The target was a putative pterin-4-alpha-carbinolamine dehydratase from Alphaproteobacteria. The site lay near its N-terminus, on a helical stretch and the loops flanking it.

Target sequence: MADLLPESERDAALAPLLESGWTVADGRDALTRSYQFRNFIDAFGFMTRAAIWAEKWKHHPEWSNVYNRVDVTLTTHDAGGLTELDVKLAKKMNQLADD

Starting nanobody (VHH) sequence: EVQLVESGGGLVQPGGSLRLSCAASGFTFSSNNIIHWVRRAPGKGEELVARLILTGDDTYYADSVKGRFTISADISKNTAYLQMNSLRVEDTAVYYCARREIISGGGGLTLSELHWGQGTLVTVSS

The two are predicted to dock like this:
Amino acid sequence: MADLLPESERDAALAPLLESGWTVADGRDALTRSYQFRNFIDAFGFMTRAAIWAEKWKHHPEWSNVYNRVDVTLTTHDAGGLTELDVKLAKKMNQLADD
Amino acid sequence: EVQLVESGGGLVQPGGSLRLSCAASGFTFSSNNIIHWVRRAPGKGEELVARLILTGDDTYYADSVKGRFTISADISKNTAYLQMNSLRVEDTAVYYCARREIISGGGGLTLSELHWGQGTLVTVSS
């Protein structure tokens, strides 16, 4: 369904995410970021809220949690790389972490 | 030699306006550049005020300045601007222009380090 980010729009779409702490993984067209929270309750609360949006958009992260840290990887497997869905979810996660 | 030189600061009354300029030399602003205005007020840390990503005309503004400040760039003059309207006392700070590049390669994307200007003082006082 979603197509890869067009080359002409890719830098503009990804730059705000890079500025906020996301990176594009070496050897894989995927966005990665670690979120650090005050404690487990805040980390799990973040994951719970993010999961609701992920299911609403039918686009789910690869992620893990250890205590107060959440490690996230976003990519669109069907497209073989980054799409607008990955960017959209990454932005939502940033918003949820900041509130 | 790469330089960013800010100008346009000064003393202004609340409600007034100033336009800050950030002139680049030793390089040319290009579409892969991200331009920042960052301010440092007395007793506070750095605050990102505005950001412009040239390739997509993408802007960001801090909530404290939305609707009052506008970031722009004129590539032909190799200069970025911050138009500051409806100034408030809490806008008093040293304002810095900073620039970095998006670097593609090695299967990923990275950002260059920030290149900072020397800053220009804005004082808003009744």
């Amino acid at each position: 369904m979603a197509d890869l980010l067009p080359e002409s729009e890719r830098d503009a779409a990804l730059a705000p995410l890079l500025e906020s702490g996301w990176t594009v993984a070496d050897g894989r067209d995927a966005l990665t970021r670690s979120y650090q929270f005050r404690n487990f309750i805040d980390a799990f609360g973040f994951m719970t809220r993010a999961a609701i949006w992920a299911e609403k958009w039918k686009h789910h992260p690869e992620w893990s949690n250890v205590y107060n840290r959440v490690d996230v990887t976003l990519t669109t497997h069907d497209a073989g790389g980054l799409t607008e869905l990955d960017v959209k979810l990454a932005k939502k996660m940033n918003q949820l972490a900041d509130d | 030699e790469v330089q960013l030189v800010e100008s346009g600061g000064g003393l202004v009354q609340p409600g007034g306006s100033l336009r800050l300029s950030c002139a680049a030399s030793g390089f040319t602003f290009s579409s892969n550049n991200i331009i920042h205005w960052v301010r440092r007020a007395p007793g506070k840390g750095e605050e990102l005020v505005a950001r412009l990503i040239l390739t997509g005309d993408d802007t960001y503004y801090a909530d404290s300045v939305k609707g009052r400040f506008t970031i722009s760039a004129d590539i032909s003059k190799n200069t970025a601007y911050l138009q500051m309207n409806s100034l408030r006392v809490e806008d008093t700070a040293v304002y810095y222009c900073a620039r970095r590049e998006i670097i593609s390669g090695g299967g990923g994307l990275t950002l260059s380090e920030l290149h900072w200007g020397q800053g220009t003082l804005v004082t808003v006082s009744s």

All structures and binding effects described here were predicted by computation, not measured. Residues are numbered sequentially along each chain, not by an antibody scheme, and each mutation was made in the binder, on the best design so far.

The first variant carried I53V, which removed a methyl group from a CDR2 side chain. The partners of I53 were unknown, because the starting design could not be placed reliably on the target. Predicted affinity was essentially unchanged, and the starting design was retained. The placement of the variant was also uncertain.

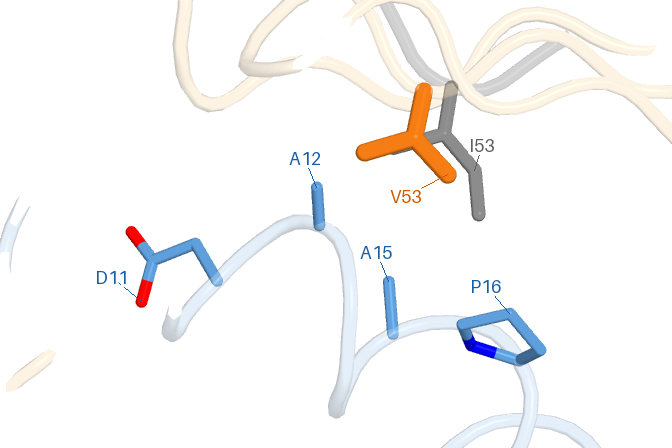
Close-up of I53V, with the old side chain in gray, the new one in orange and target residues D11, A12, A15 and P16 in blue. In every panel, a dashed line is a polar contact in that particular model; the text follows the consensus of the predictions, so the two can differ.

G56W put a bulky indole on a CDR2 glycine with no established contacts. Predicted affinity fell. The loop may have needed glycine's flexibility or small size, although there was no dependable model of the complex to confirm this.

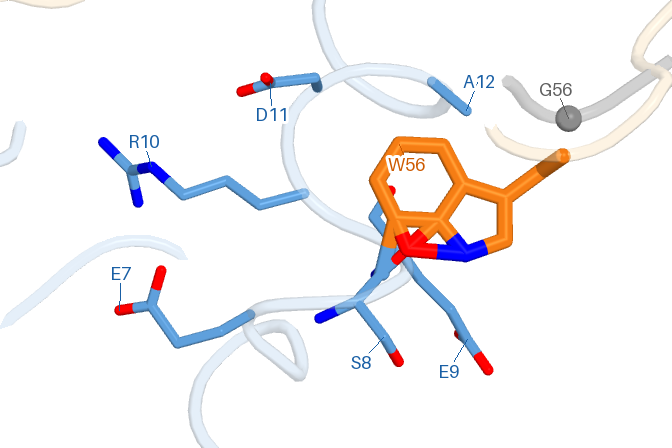
G56W shown with target residues E7 through A12.

In CDR3, G107D replaced another glycine of unknown partners with a short acidic side chain. This decreased predicted affinity. The binding geometry stayed unresolved, so an unfavorable effect of the negative charge was only a possibility.

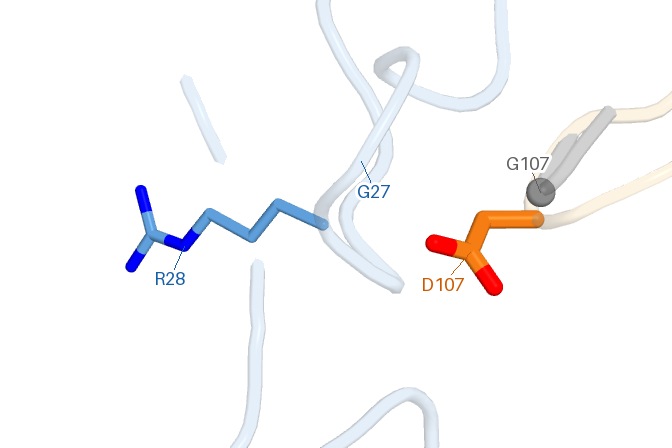
G107D shown with target residues G27 and R28.

R51G removed a long, positively charged CDR2 side chain whose contacts in the starting design were undefined. Predicted affinity fell, and the variant gave no trustworthy structure from which to infer why.

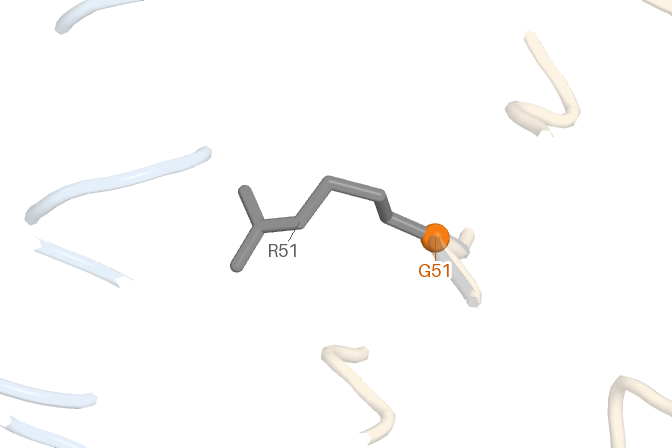
R51G, with the old binder laid onto the new pose and no target residue near enough to draw.

L109S exchanged a CDR3 leucine, likewise without assigned partners, for a small polar residue. A decrease in predicted affinity followed. Loss of hydrophobic surface was a plausible cause, but the complex was too uncertain to show it.

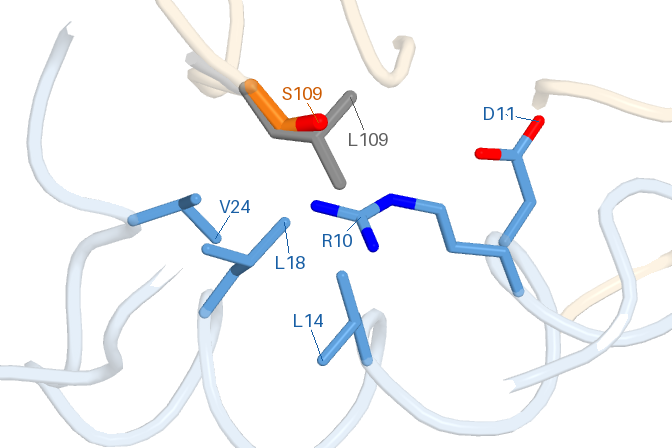
L109S shown with target residues R10, D11, L14, L18 and V24.

I53F introduced an aromatic ring in place of the CDR2 isoleucine, whose surroundings were still unsettled. Predicted affinity decreased. No contacts could be assigned to F53, but since valine had been tolerated, the ring may have been too large or poorly shaped for the position.

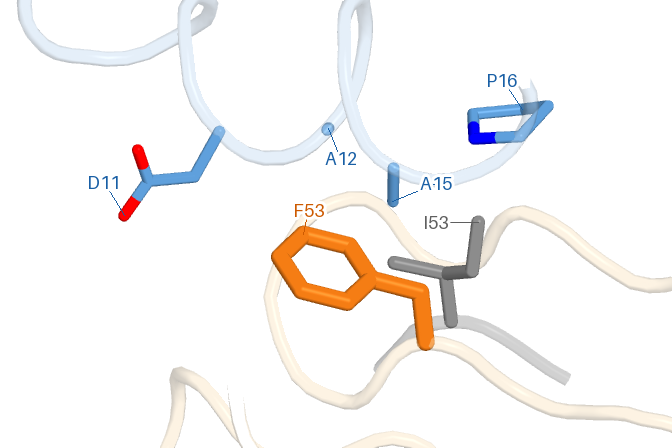
I53F shown with target residues D11, A12, A15 and P16.

I53S made the same isoleucine small and polar. Predicted affinity fell, again without a reliable binding geometry, and the starting design remained the best so far. Together, the substitutions at position 53 suggested a preference for a medium-sized aliphatic side chain.

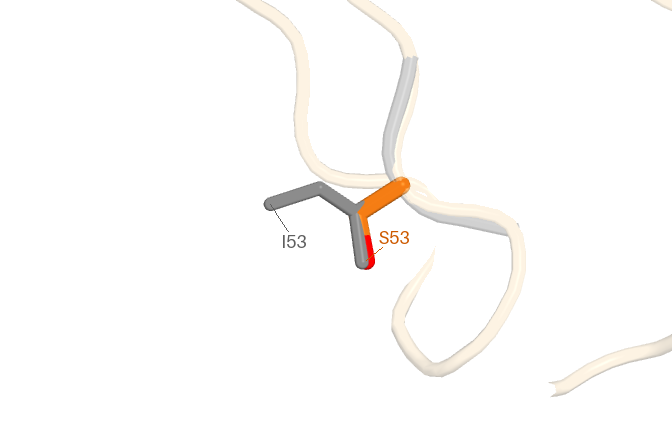
I53S, with the old binder superimposed on the new pose and no target residue within drawing range.

S104R placed a long, positively charged side chain in CDR3, where the serine had no defined partners. Predicted affinity rose, and the mutation was carried forward. The nanobody could now be positioned with confidence, with R104 forming a salt bridge to target D11. This pairing probably helped to anchor the loop on the helix, outweighing any repulsion from the nearby target R10.

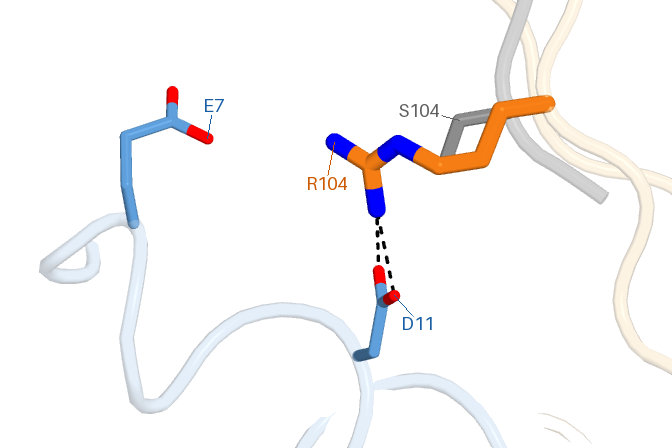
S104R shown with target residues E7 and D11.

D58L swapped an acidic CDR2 residue that only grazed target P16 for a hydrophobic one. Predicted affinity held about level, so D58 was kept. L58 rested against target A12, but this contact with a small side chain apparently brought little net benefit.

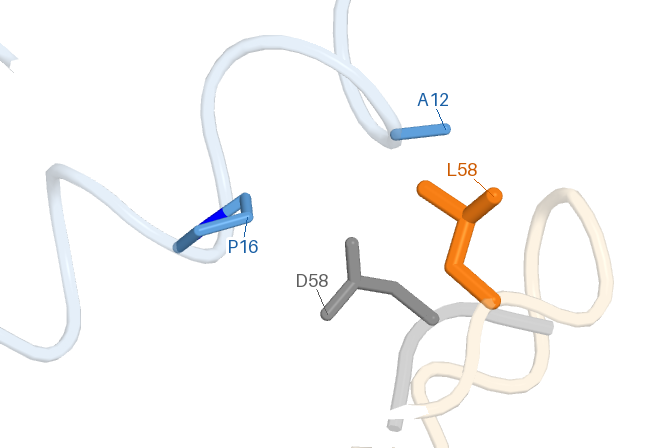
D58L shown with target residues A12 and P16.

G107R introduced arginine at a CDR3 glycine that made only glancing contact with target V24, A25 and D26. Predicted affinity increased sharply, and this variant became the best design so far. R107 formed salt bridges with target E7 and D29, and lay against target R10, with which it also made a hydrogen bond involving the backbone. Elsewhere, binder I102 gained contact with target L18. Arginine's reach and charge seemed well matched to the acidic residues in the loops flanking the helix, enough to offset the like charge of R10.

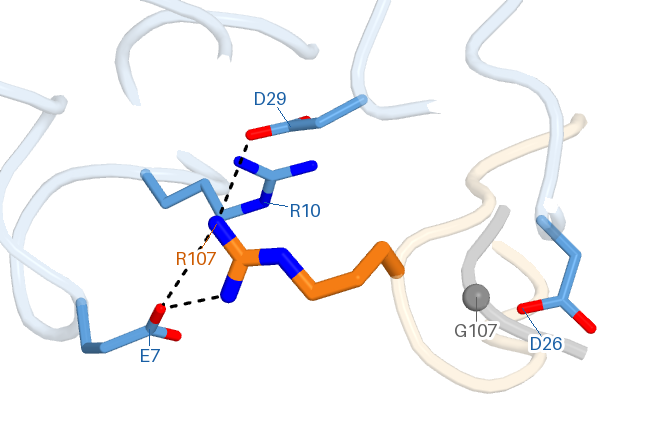
G107R shown with target residues E7, R10, D26 and D29.

L109S was then tested in the design carrying R104 and R107. Here L109 nestled against target L14, L18 and V24, and its backbone was hydrogen-bonded to that of V24. Predicted affinity fell steeply. S109 kept the hydrogen bond and its contacts with L18 and V24 but no longer reached L14, and binder R107 stopped packing against target R10. A new contact between binder I102 and target A15, and a salt bridge between binder R104 and target E7, did not compensate. Serine was probably too small and polar to cover this hydrophobic patch.

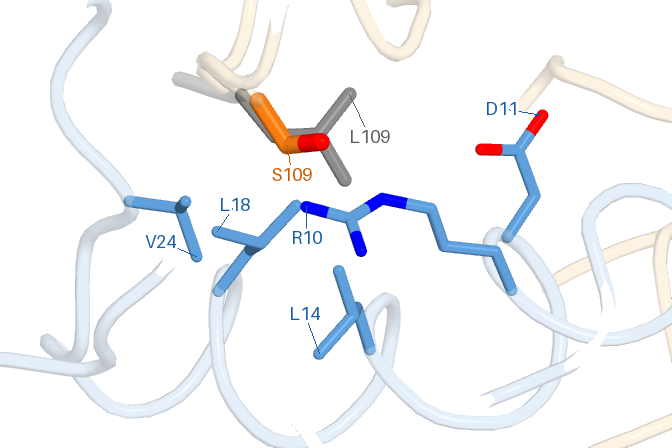
L109S shown among target residues R10, D11, L14, L18 and V24.

G108M added a long, nonpolar side chain to the neighboring CDR3 glycine, which only brushed target V24, A25 and D26. The result was a large decrease in predicted affinity, and the nanobody no longer had a well-defined position. Lying between binder R107 and L109, this residue may need to be small or flexible for both neighbors to seat properly.

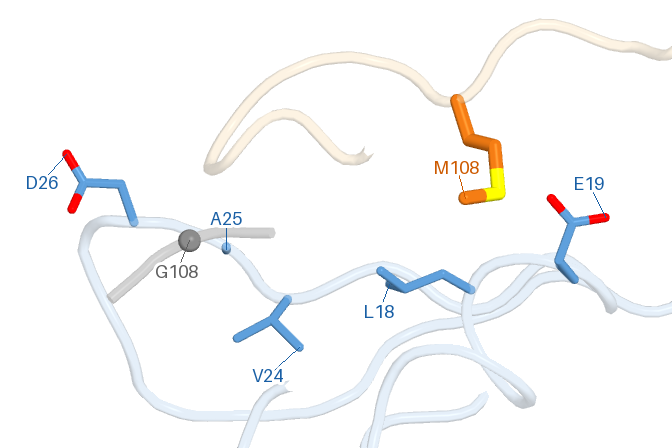
G108M laid onto the earlier design's pose, with target residues L18, E19, V24, A25 and D26.

In CDR2, T55L replaced a threonine that lay against target D11 with a larger, nonpolar residue. Predicted affinity increased, and the mutation joined S104R and G107R in the best design so far. L55 kept the D11 contact and extended to target A12, while binder L109 also came into contact with D11. The gain likely reflected fuller packing around this end of the helix.

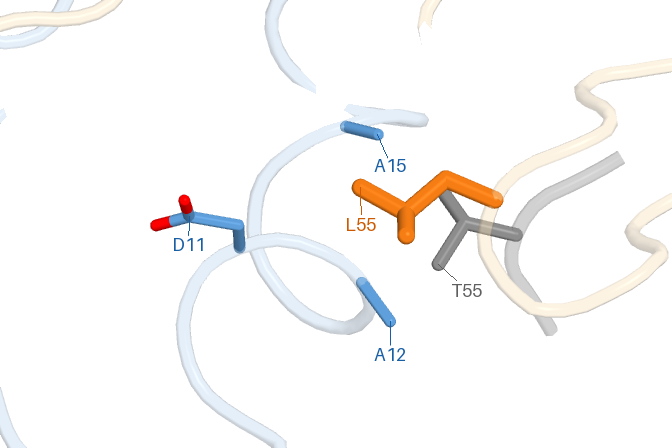
T55L shown with target residues D11, A12 and A15.

L111V shortened a CDR3 side chain that touched target L18 and E19. There was little change in predicted affinity, and L111 was retained. V111 still met L18 but lost E19, while binder R104 gained packing against target D11. The hydrophobic contact with L18 may have been the more important one at this position, and either side chain could supply it.

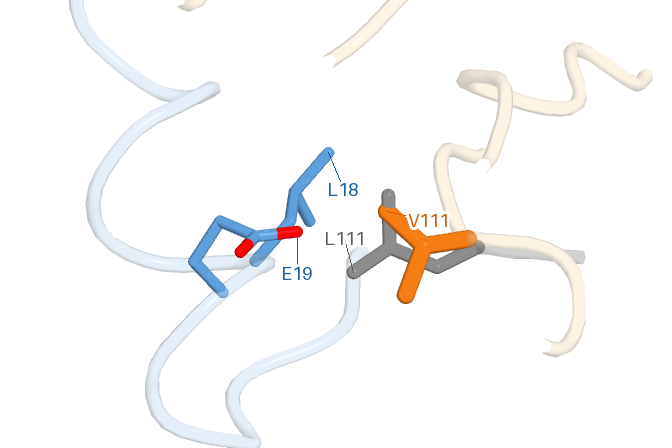
L111V shown with target residues L18 and E19.

R104G removed the CDR3 side chain that formed a salt bridge with target D11. Predicted affinity fell. G104 had no persistent contact with the target, and the effects spread along the loop. Binder R107 lost its salt bridge to target E7 and its backbone hydrogen bond to target R10, and binder I102 shifted from target L18 to A15. Binder G106 gained backbone hydrogen bonds to target R10 and D11, but these did not make up the difference. R104 therefore appeared both to pair with D11 and to help hold CDR3 in register.

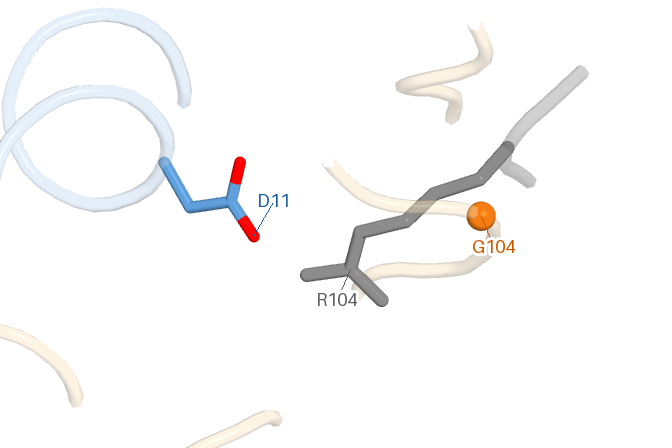
R104G shown with target residue D11.

L109I moved the branch point of the leucine that now contacted target D11, L14, L18 and V24. Predicted affinity decreased. I109 kept all of these partners and the backbone hydrogen bond with V24, so its own contacts did not explain the result. Elsewhere, binder R104 gained packing against target D11, but binder I102 and T110 parted from target L18 and T23, respectively. Branching closer to the backbone may have displaced the surrounding loop.

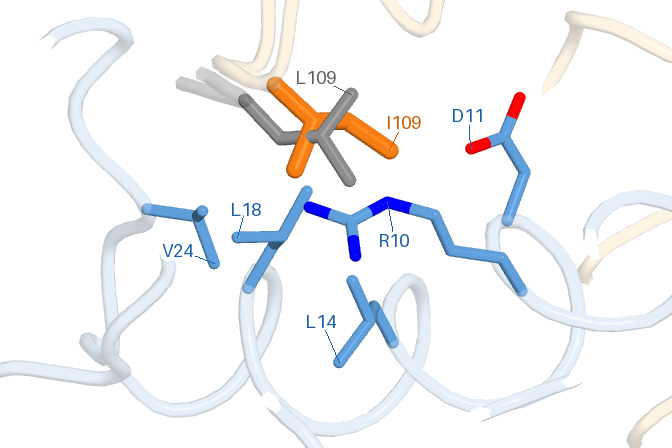
L109I shown with target residues R10, D11, L14, L18 and V24.

I102Y put a large aromatic side chain in place of the CDR3 isoleucine that rested on target L18. Predicted affinity fell markedly. Y102 lay against target D11 and A15 instead, while binder L109 lost its packing with target V24 and binder T110 lost its contact with target T23. The ring probably could not fit where isoleucine had been, and accommodating it may have loosened CDR3 from the target loop.

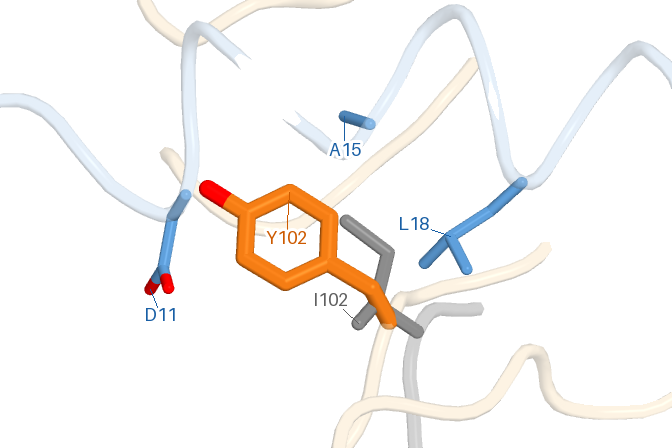
I102Y shown with target residues D11, A15 and L18.

R107E reversed the charge of the residue that bridged target E7 and D29 and lay against target R10. Predicted affinity decreased greatly. E107 made backbone hydrogen bonds to target R10 and D26, but the salt bridges were gone and its carboxylate sat near that of D29. Replacing attraction with repulsion was the likely cause, consistent with the earlier decrease for G107D.

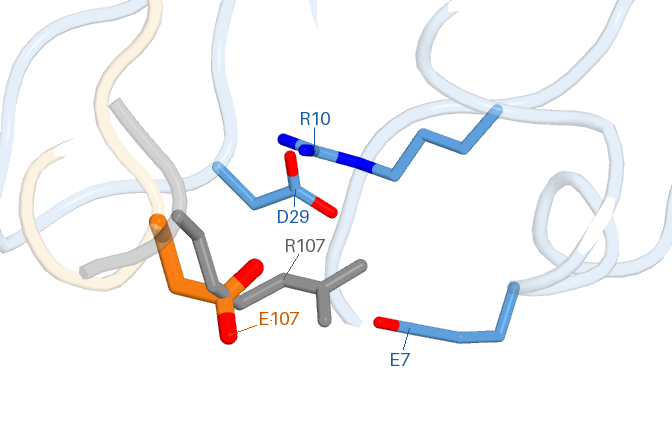
R107E shown with target residues E7, R10 and D29.

The best design overall combined T55L, S104R and G107R. Its predicted affinity was far higher than that of the starting design, and its interface was modelled with confidence.

Final nanobody sequence: EVQLVESGGGLVQPGGSLRLSCAASGFTFSSNNIIHWVRRAPGKGEELVARLILLGDDTYYADSVKGRFTISADISKNTAYLQMNSLRVEDTAVYYCARREIIRGGRGLTLSELHWGQGTLVTVSS

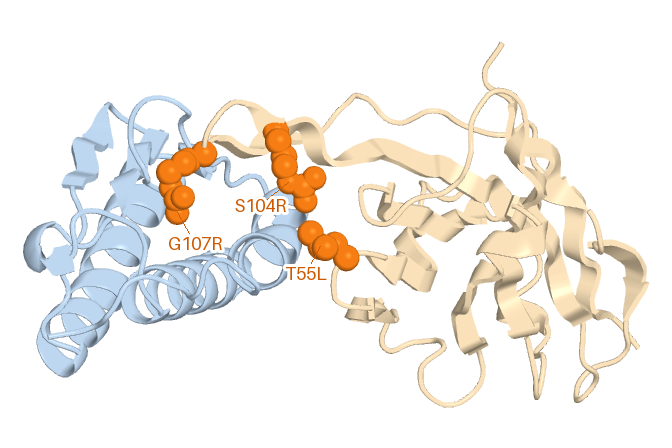
The whole final complex, with the target in pale blue, the binder in pale orange and the side chains that differ from the start as orange spheres.

Taken together, the predictions favored a binder that met the target's acidic residues with long, positively charged side chains and covered its hydrophobic patch with aliphatic ones. CDR3 carried most of this interface. Arginine was favored at binder position 107, pairing with target E7 and D29, and at 104, pairing with target D11. Position 109 preferred leucine to both serine and isoleucine for the patch formed by target L14, L18 and V24. Binder I102 and L111 added to the packing around L18, with valine tolerated at 111, and binder T110 touched target T23.

Along the helix, the predictions favored leucine at binder position 55, over target D11 and A12, and a medium-sized aliphatic residue at 53, over target A15 and P16. Target E19 formed a salt bridge with binder R100 and a hydrogen bond with binder H36, and was also contacted by binder I34 and R51, although of these only R51 was varied.

The changes to avoid, according to the predictions, were an acidic residue at binder position 107, glycine in place of R51 or R104, serine at 53 or 109, aromatic rings at 53 or 102, and bulky replacements for G56 or G108.